The target is a TBC1 domain-containing protein from Sauria: MSDDDRKEVVNIQTWINKPDIKHHFPCSEVKESGHMFPSHLLVTTTHMYCLREIVSRKGFAYIQSRQALNAVVKITSKKKHPELITFKYGNSTASGIEILAIERYLIPNAGDATKAIKLQIMKVLDALES

The starting binder was a nanobody, numbered sequentially rather than by an antibody scheme: EVQLVESGGGLVQPGGSLTLSCAASGFISSRYNMAWYRQAPGKKRELVAGITSDGSTKYADSVKGRFTISRDNAKNSVYLQMNSLRAEDTAVYYCAAIRLGTLDSDFAKYWGQGTLVTVSS

Modelled complex:
Amino acid sequence: MSDDDRKEVVNIQTWINKPDIKHHFPCSEVKESGHMFPSHLLVTTTHMYCLREIVSRKGFAYIQSRQALNAVVKITSKKKHPELITFKYGNSTASGIEILAIERYLIPNAGDATKAIKLQIMKVLDALES
Amino acid sequence: EVQLVESGGGLVQPGGSLTLSCAASGFISSRYNMAWYRQAPGKKRELVAGITSDGSTKYADSVKGRFTISRDNAKNSVYLQMNSLRAEDTAVYYCAAIRLGTLDSDFAKYWGQGTLVTVSS
């Protein structure tokens, strides 16, 4: 039995309309193999979610990932592929940086999307420092 | 009041040296990654050198071997030693306090107002 059979299935429009959603970026989730999955990147006040579309069930998605915005330690892209954004998550402590997860998304208008995401990350960090 | 204040800029001949200082007040700079950026007329702002909270350093390729970043946590200050200066080093130099384990200027919480370095004969 694969773990994919047990992933939570959600209605995309219901999730997009949640009150604390700040941003929605249609995108493709890109795996290390190069496989691409139509997805939605949703940014709340505190978290970022990847909803992977279910091809056979229009309007529905698996919750593929859930990451705290204050766990983002790096956001990068390569010059050859500016629309392909790499997010690295982990711990940033006085002793150094520990990378715990890496996710890649192909995002139309990636420059605007990453700027919005960085601003929301800064808001989370400002709230924690208060 | 939180401030980063750069000093030490000026006019220098090619091959000369300058030391830039960045004094932090109103916050503890050792909790941040500290970096020097520069912006020449008509160019985008670029990272020159950074020092993370754990002491690791990073340099732009164009300044490696010539510039050295350091920090003195007791004085709440960061320094940039600039040797073998060239005309292309002419720019306004900015000190920044950057959050997270990155030197991405989009995560800078505090910026200094800049100090001008002119390398000219």

All structures and changes in binding described here were predicted, and none was measured.

## Variant 1: position 58

Mutating the binder's lysine 58 to glutamate, in CDR2, gave a variant predicted to bind better than the starting design. Neither residue made a stable contact with the target, and elsewhere the binder's Lys109 lost its salt bridge to target Glu129, so the contacts did not explain the gain. This variant became the reference, the design on which subsequent mutations were made.

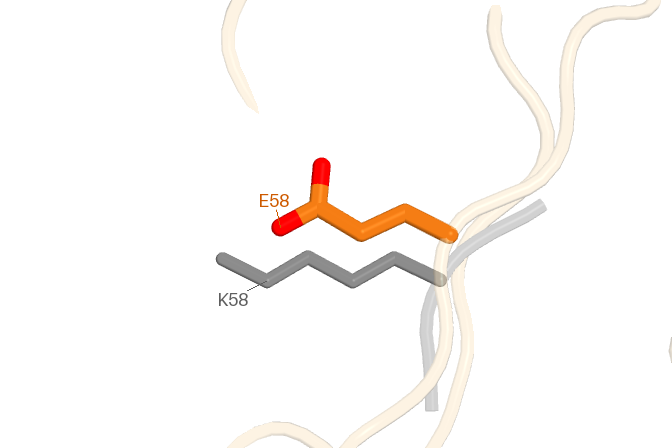
Lysine 58 to glutamate, with the old side chain gray and the new one orange; target residues, blue in other close-ups, are too distant to appear. Here and below, any dashes link polar atoms that lie close in one sampled model; the discussion ignores those that don't recur across predictions.

## Variant 2: positions 107 and 108

With phenylalanine 107 to leucine and alanine 108 to leucine, both in CDR3, predicted binding was far worse. Phe107 had rested against Lys118, Ile121 and Met122 on a target helix, while Ala108 just grazed Met122. The variant could not be placed reliably on the target. Leucine may have filled the ring's space poorly or crowded position 108, but the two effects were not separated.

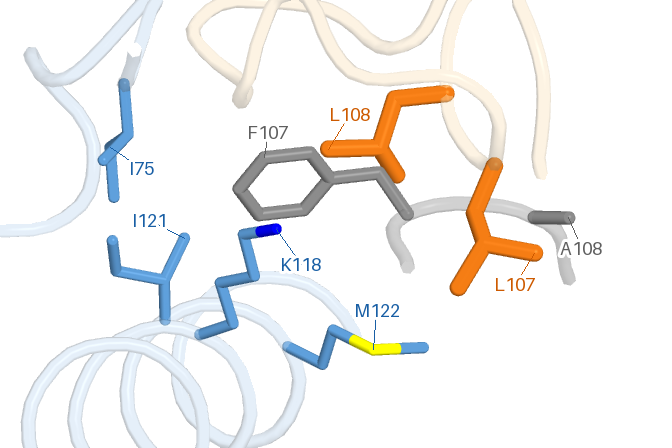
Phenylalanine 107 and alanine 108 to leucine, beside target Ile75, Lys118, Ile121 and Met122.

## Variant 3: position 100

Leucine 100 to glutamine, in CDR3, was predicted to bind worse than the reference. The leucine had made a hydrophobic contact with target Leu125, which the more polar glutamine hardly reached. Salt bridges also rearranged: binder Lys109 regained target Glu129, Arg99 lost it, and Asp106 lost target Lys115. In this pose, the thinner packing and lost bridges probably outweighed the one recovered.

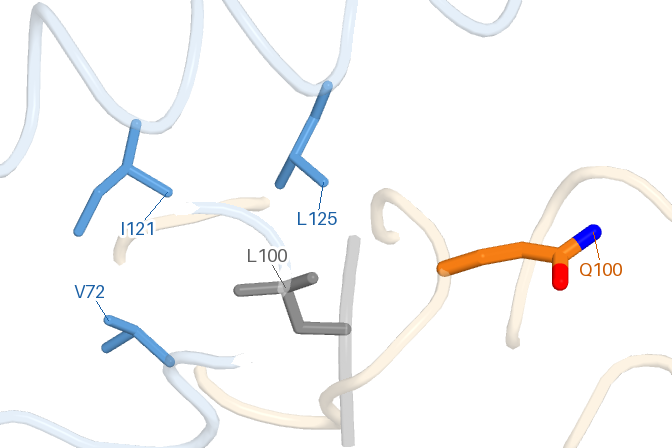
Leucine 100 to glutamine, near target Val72, Ile121 and Leu125.

## Variant 4: positions 99, 100, 101 and 109

This variant combined arginine 99 to tryptophan, leucine 100 to tyrosine, glycine 101 to methionine and lysine 109 to asparagine, and was predicted to bind far worse. In the reference, Arg99 lay along target Met122 and Leu125 and formed salt bridges with Asp126 and Glu129. Binder Lys109 also paired with Asp126. No dependable pose emerged for the variant. Removing two positive charges opposite an acidic patch was a plausible cause, as was the added bulk in CDR3.

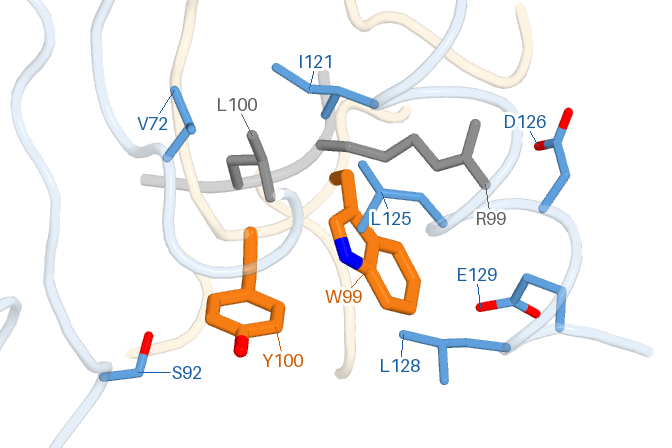
Arginine 99 to tryptophan and leucine 100 to tyrosine, with target Leu125, Asp126 and Glu129.

## Variant 5: positions 32, 54, 107 and 108

Tyrosine 32 to alanine, aspartate 54 to tyrosine, phenylalanine 107 to isoleucine and alanine 108 to valine together made predicted binding much worse. Tyr32, in CDR1, had hydrogen-bonded to target Glu129, Asp54 had sat against target Gly96, and Phe107 had covered part of the target helix. Alanine could not supply that hydrogen bond, nor isoleucine a flat ring. With all three CDRs altered and the resulting pose uncertain, no single mutation could be blamed.

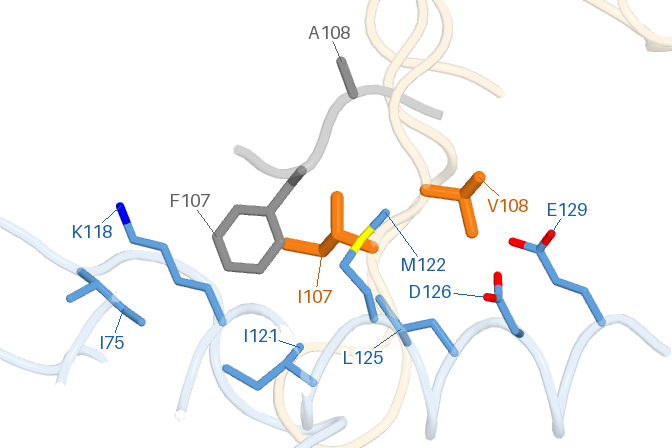
Phenylalanine 107 to isoleucine and alanine 108 to valine, overlaid on the reference pose near target Lys118, Ile121 and Met122.

## Variant 6: positions 102 and 106

A variant carrying threonine 102 to valine and aspartate 106 to proline was predicted to bind far worse. Thr102 had only brushed target Val73 and Lys74, whereas Asp106 had formed salt bridges with target Lys115 and Lys118. Proline removed that charge and restricted the CDR3 backbone, which may explain why no convincing complex was found, although the valine could have contributed.

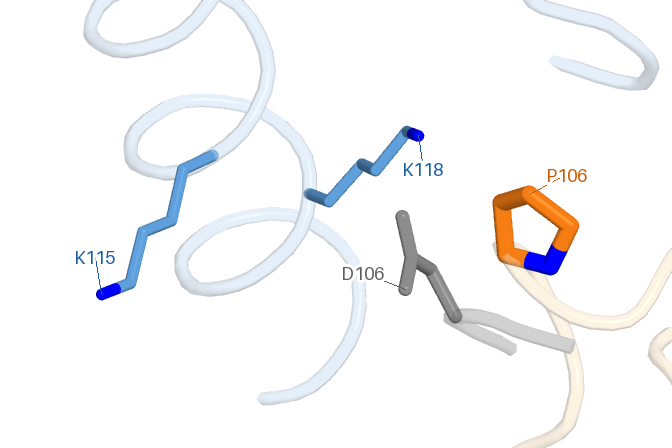
Aspartate 106 to proline, opposite target Lys115 and Lys118.

## Variant 7: positions 100 and 107

Pairing leucine 100 to asparagine with phenylalanine 107 to glutamine led to far worse predicted binding. The original side chains had supplied nonpolar contact along the target helix, Leu100 at Leu125 and Phe107 at Lys118, Ile121 and Met122. The variant had no well-defined pose. Amides are costly to bury without hydrogen-bond partners, so two at once probably suited this surface poorly.

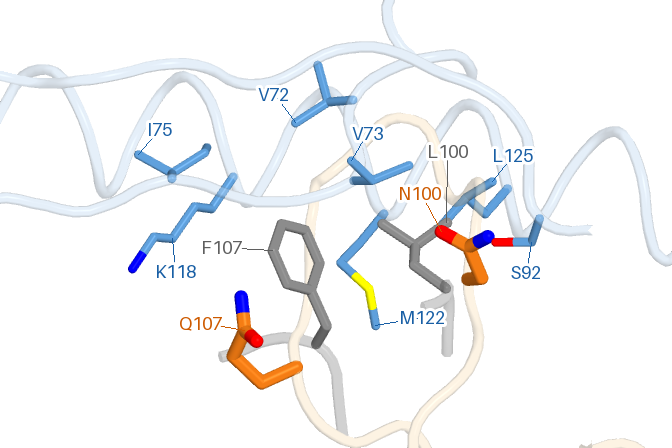
Phenylalanine 107 to glutamine and leucine 100 to asparagine, overlaid on the reference pose near target Lys118, Met122 and Leu125.

## Variant 8: positions 100 and 101

After leucine 100 to tyrosine and glycine 101 to serine, the nanobody was predicted to bind much worse. Leu100 had leaned on target Leu125, and Gly101 had lightly touched target Val73, Ser92 and Ile97. The new contacts could not be established. Tyrosine may have been too large here, or the loop may have needed glycine's small size and backbone freedom.

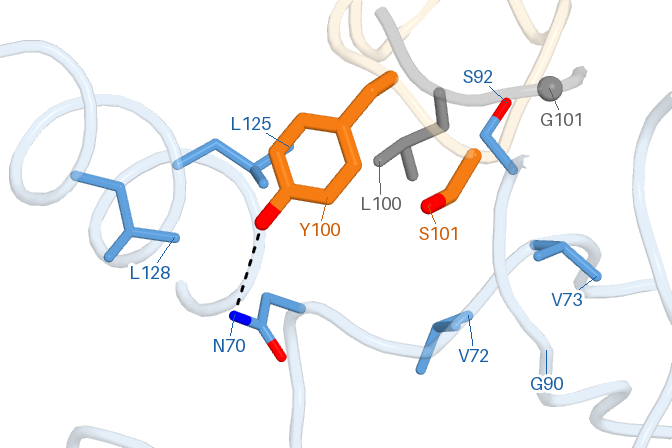
Leucine 100 to tyrosine and glycine 101 to serine, among target Val72, Val73, Ser92 and Leu125.

## Variant 9: positions 58 and 102

Reverting glutamate 58 to lysine while mutating threonine 102 to glycine left predicted binding far worse. Glu58 had no persistent target partner, and Thr102 only skimmed target Val73 and Lys74, so the contacts offered little explanation, and the variant gave no trustworthy pose. The reversion undid an earlier gain, but its share of this loss was unknown.

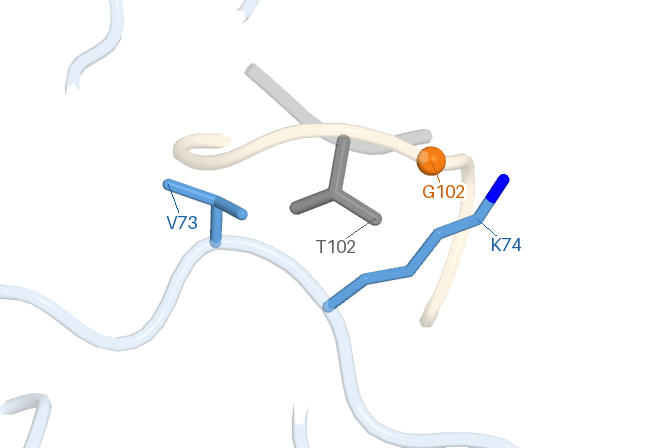
Threonine 102 to glycine, next to target Val73 and Lys74.

## Variant 10: position 104

On its own, aspartate 104 to serine was predicted to bind far worse. This CDR3 aspartate had formed a salt bridge with target Lys118, which a neutral serine could not replace, and the variant lacked a reliable binding position. The charge pair apparently mattered with the rest of the binder as it then stood.

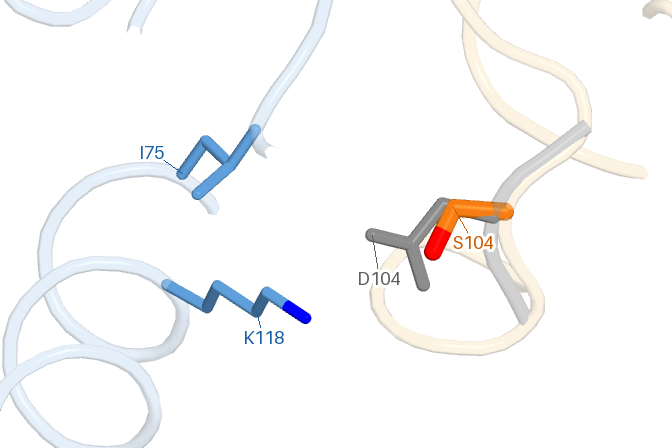
Aspartate 104 to serine, overlaid on the reference pose beside target Ile75 and Lys118.

## Variant 11: positions 56, 100, 102 and 104

This variant combined serine 56 to glycine, leucine 100 to glutamine, threonine 102 to glycine and aspartate 104 to serine, and was predicted to bind better. It became the reference, with Glu58 retained.

The pose shifted. Where Ser56 had made no lasting contact, Gly56 in CDR2 formed a backbone-to-backbone hydrogen bond with Ala94 in a target loop. Binder Asn33 gained a hydrogen bond to target Ser92, Thr52 settled against that same serine, and Tyr32 packed against target Glu129. The three new CDR3 residues touched the target only lightly. The salt bridge from position 104 was gone, as were those from Arg99 to target Glu129 and from Asp106 to target Lys115.

Gln100 and Ser104 had each hurt alone, and Gly102 had been part of a losing pair, so their effects seemed to depend on context. Flexible glycines may have allowed a pose that traded salt bridges for a closer fit around target Ser92 and Ala94, but no variant isolated the cause.

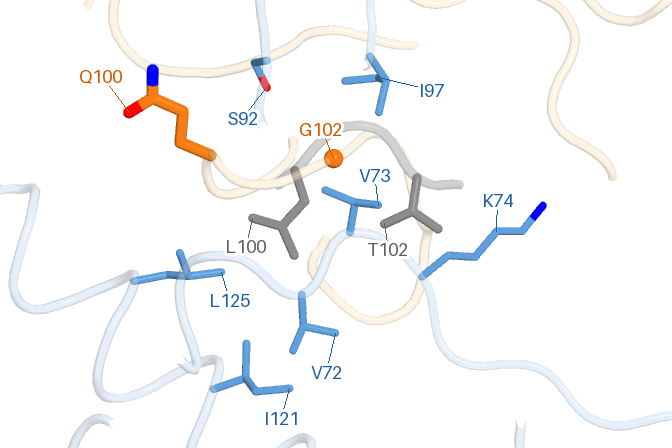
Leucine 100 to glutamine and threonine 102 to glycine, with target Val73, Ser92, Ile97 and Leu125.

## Variant 12: positions 31, 33, 56 and 99

Arginine 31 to asparagine, asparagine 33 to glutamine, glycine 56 to tyrosine and arginine 99 to valine produced far worse predicted binding than the new reference. All four original residues had polar partners on the target: Arg31 bonded to the backbone of Leu128 and Glu129, Asn33 to Ser92 and Gly56 to Ala94, while Arg99 paired with Asp126. Disturbing so many anchors together probably explained the absence of a credible pose.

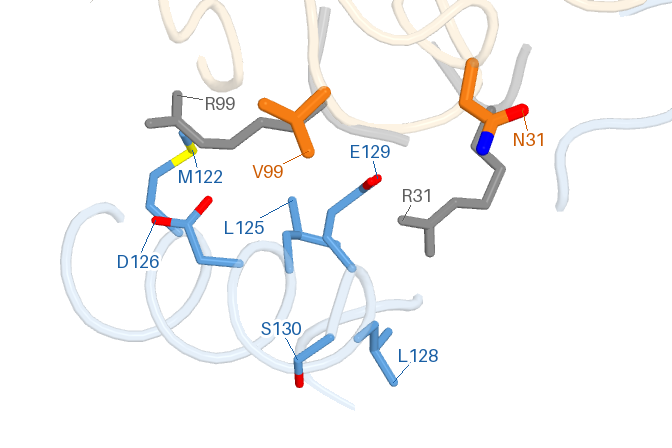
Arginine 99 to valine and arginine 31 to asparagine, near target Met122, Asp126, Leu128 and Glu129.

## Variant 13: positions 99 and 106

With arginine 99 to leucine and aspartate 106 to isoleucine, the binder was predicted to bind far worse. Arg99 had been salt-bridged to target Asp126, and Asp106 to target Lys118, and both also lay against the helical surface. The variant's placement was unresolved. Hydrophobic replacements could offer packing but neither charge pair, suggesting that this surface called for complementary charge too.

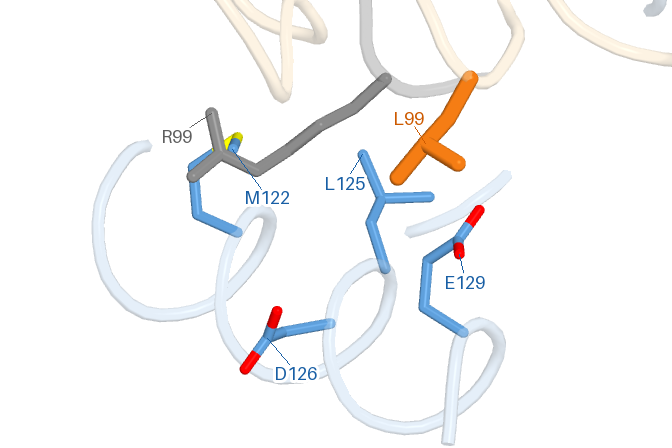
Arginine 99 to leucine, facing target Met122, Leu125, Asp126 and Glu129.

## Variant 14: positions 31 and 52

Arginine 31 to lysine in CDR1 and threonine 52 to serine in CDR2 made predicted binding far worse. Lys31 lost the arginine's hydrogen bonds to the backbone of target Leu128 and Glu129. Thr52 had fitted against target Ser92 and Gly96 and bonded to the Thr93 backbone, whereas Ser52 merely grazed Ser92 and Thr93. Nearby, binder Asp54 lost contact with target Ala94, and Glu58 lost a hydrogen bond to the backbone of target Ile97.

Both mutations were chemically conservative, so shape probably mattered: arginine's broad guanidinium group, threonine's methyl group, or both.

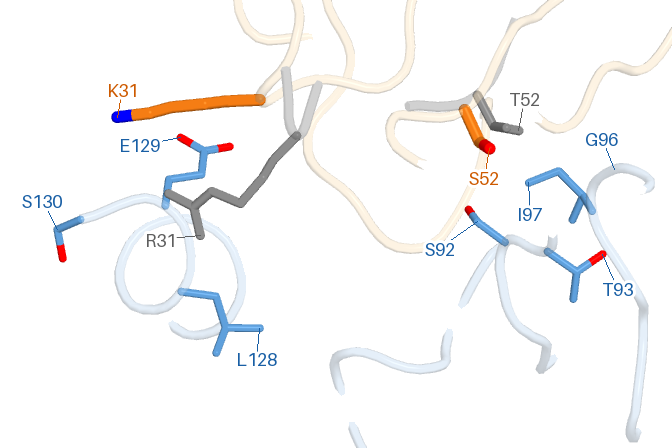
Threonine 52 to serine and arginine 31 to lysine, with target Ser92, Thr93, Gly96, Leu128 and Glu129.

## Variant 15: position 107

Phenylalanine 107 to tryptophan was predicted to bind worse. In the reference, the phenyl ring contacted target Lys118, Ile121 and Leu125. Tryptophan kept these, added Ile75 and Met122, and hydrogen-bonded to the target backbone at Val72 and Val73. The richer contacts did not account for the result, though fitting the larger ring may have introduced strain.

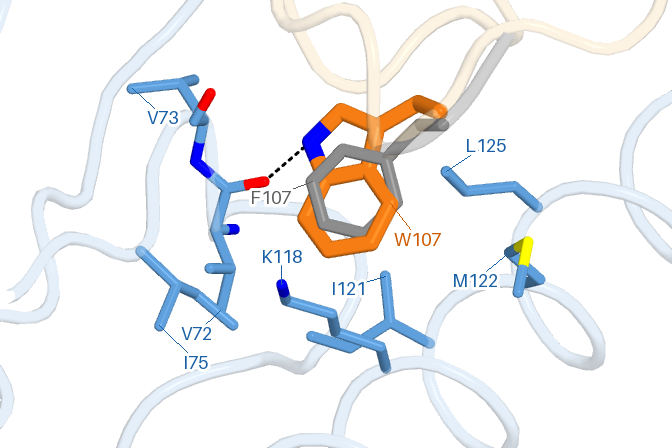
Phenylalanine 107 to tryptophan, among target Val72, Val73, Ile75, Lys118, Ile121, Met122 and Leu125.

## Variant 16: positions 29, 58, 103 and 104

Combining serine 29 to phenylalanine, glutamate 58 to lysine, leucine 103 to phenylalanine and serine 104 to aspartate gave much worse predicted binding. By now Glu58 lay against target Gly96 and Ile97 and hydrogen-bonded to the Ile97 backbone, and binder Leu103 also contacted Ile97. Ser29 and Ser104 made little or no contact. Disruption around Ile97 was a reasonable guess, but the variant yielded no secure pose to check it against.

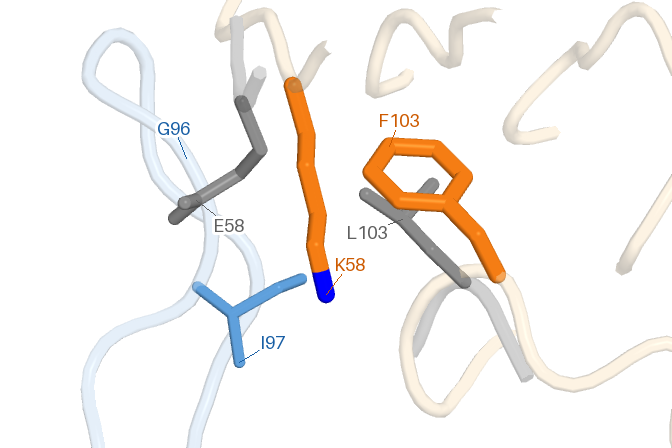
Glutamate 58 to lysine and leucine 103 to phenylalanine, beside target Gly96 and Ile97.

## Variant 17: positions 56 and 104

The variant with glycine 56 to asparagine and serine 104 to threonine was predicted to bind far worse. Gly56 had provided the backbone hydrogen bond to target Ala94, while Ser104 scarcely reached target Val73. No clear binding arrangement remained. A side chain at 56 may have hindered the close backbone approach, consistent with serine and tyrosine there, although Thr104 was not tested separately.

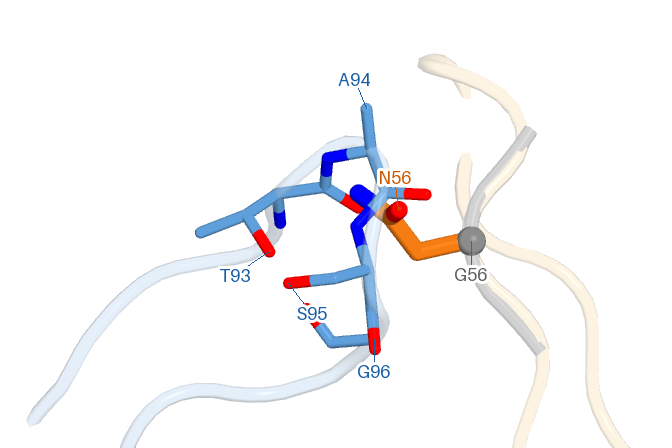
Glycine 56 to asparagine, overlaid on the reference pose by target Thr93, Ala94, Ser95 and Gly96.

## Variant 18: positions 28 and 54

The variant with isoleucine 28 to threonine and aspartate 54 to tyrosine was predicted to bind better, and both mutations were kept. Position 28, in CDR1, had no stable target contact before or after. Asp54 had touched target Ala94, whereas Tyr54 spread across Ser92, Thr93 and Ala94. Elsewhere, Phe107 lost contact with target Leu125. The ring's broader coverage was the likelier source of the gain, though it was not isolated. Tyr54 had also appeared in variant 5, on a different background and alongside mutations of Tyr32 and Phe107.

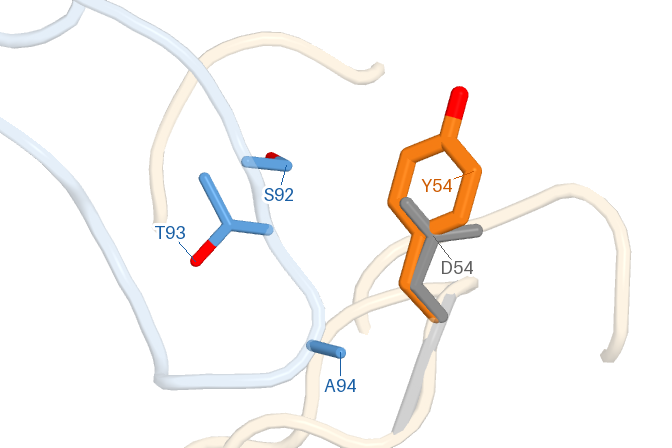
Aspartate 54 to tyrosine, against target Ser92, Thr93 and Ala94.

## What the predictions favored

Variant 18 was the best design overall, with a confidently modelled interface, and was predicted to bind far better than the start. It carried Thr28, Tyr54, Gly56, Glu58, Gln100, Gly102 and Ser104.

Its sequence was: EVQLVESGGGLVQPGGSLTLSCAASGFTSSRYNMAWYRQAPGKKRELVAGITSYGGTEYADSVKGRFTISRDNAKNSVYLQMNSLRAEDTAVYYCAAIRQGGLSSDFAKYWGQGTLVTVSS

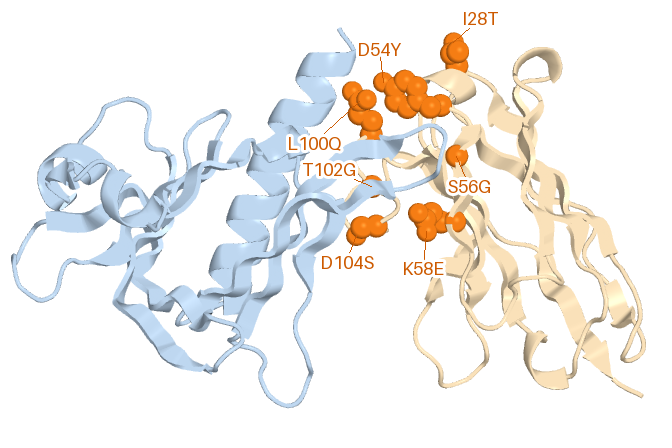
The final complex, with the target pale blue, the binder pale orange and side chains that differ from the start as orange spheres.

Along the target's helical face, the predictions favored an aromatic contact flanked by complementary charges. Binder Phe107 sat on target Lys118 and Ile121, acidic Asp106 met Lys118, and basic Arg99 and Lys109 served the acidic patch of Asp126 and Glu129. Binder Tyr32 added a hydrogen bond to Glu129.

Along the target's strands and loop from Ser92 to Ile97, they favored close fit and hydrogen bonding, largely to backbone. The binder supplied polar Asn33, Thr52 and Glu58, glycines at 56 and 101, a broad ring at 54 and a leucine at 103.

The predictions argued against neutralizing positions 99 and 106, replacing Phe107 even with tryptophan, enlarging Gly56 or Gly101, and assuming that conservative swaps at 31 and 52 were harmless. Most of those warnings came from combined mutations. Positions 100, 102 and 104 appeared to depend on the pose, with glutamine, glycine and serine favored only when they arrived together with Gly56.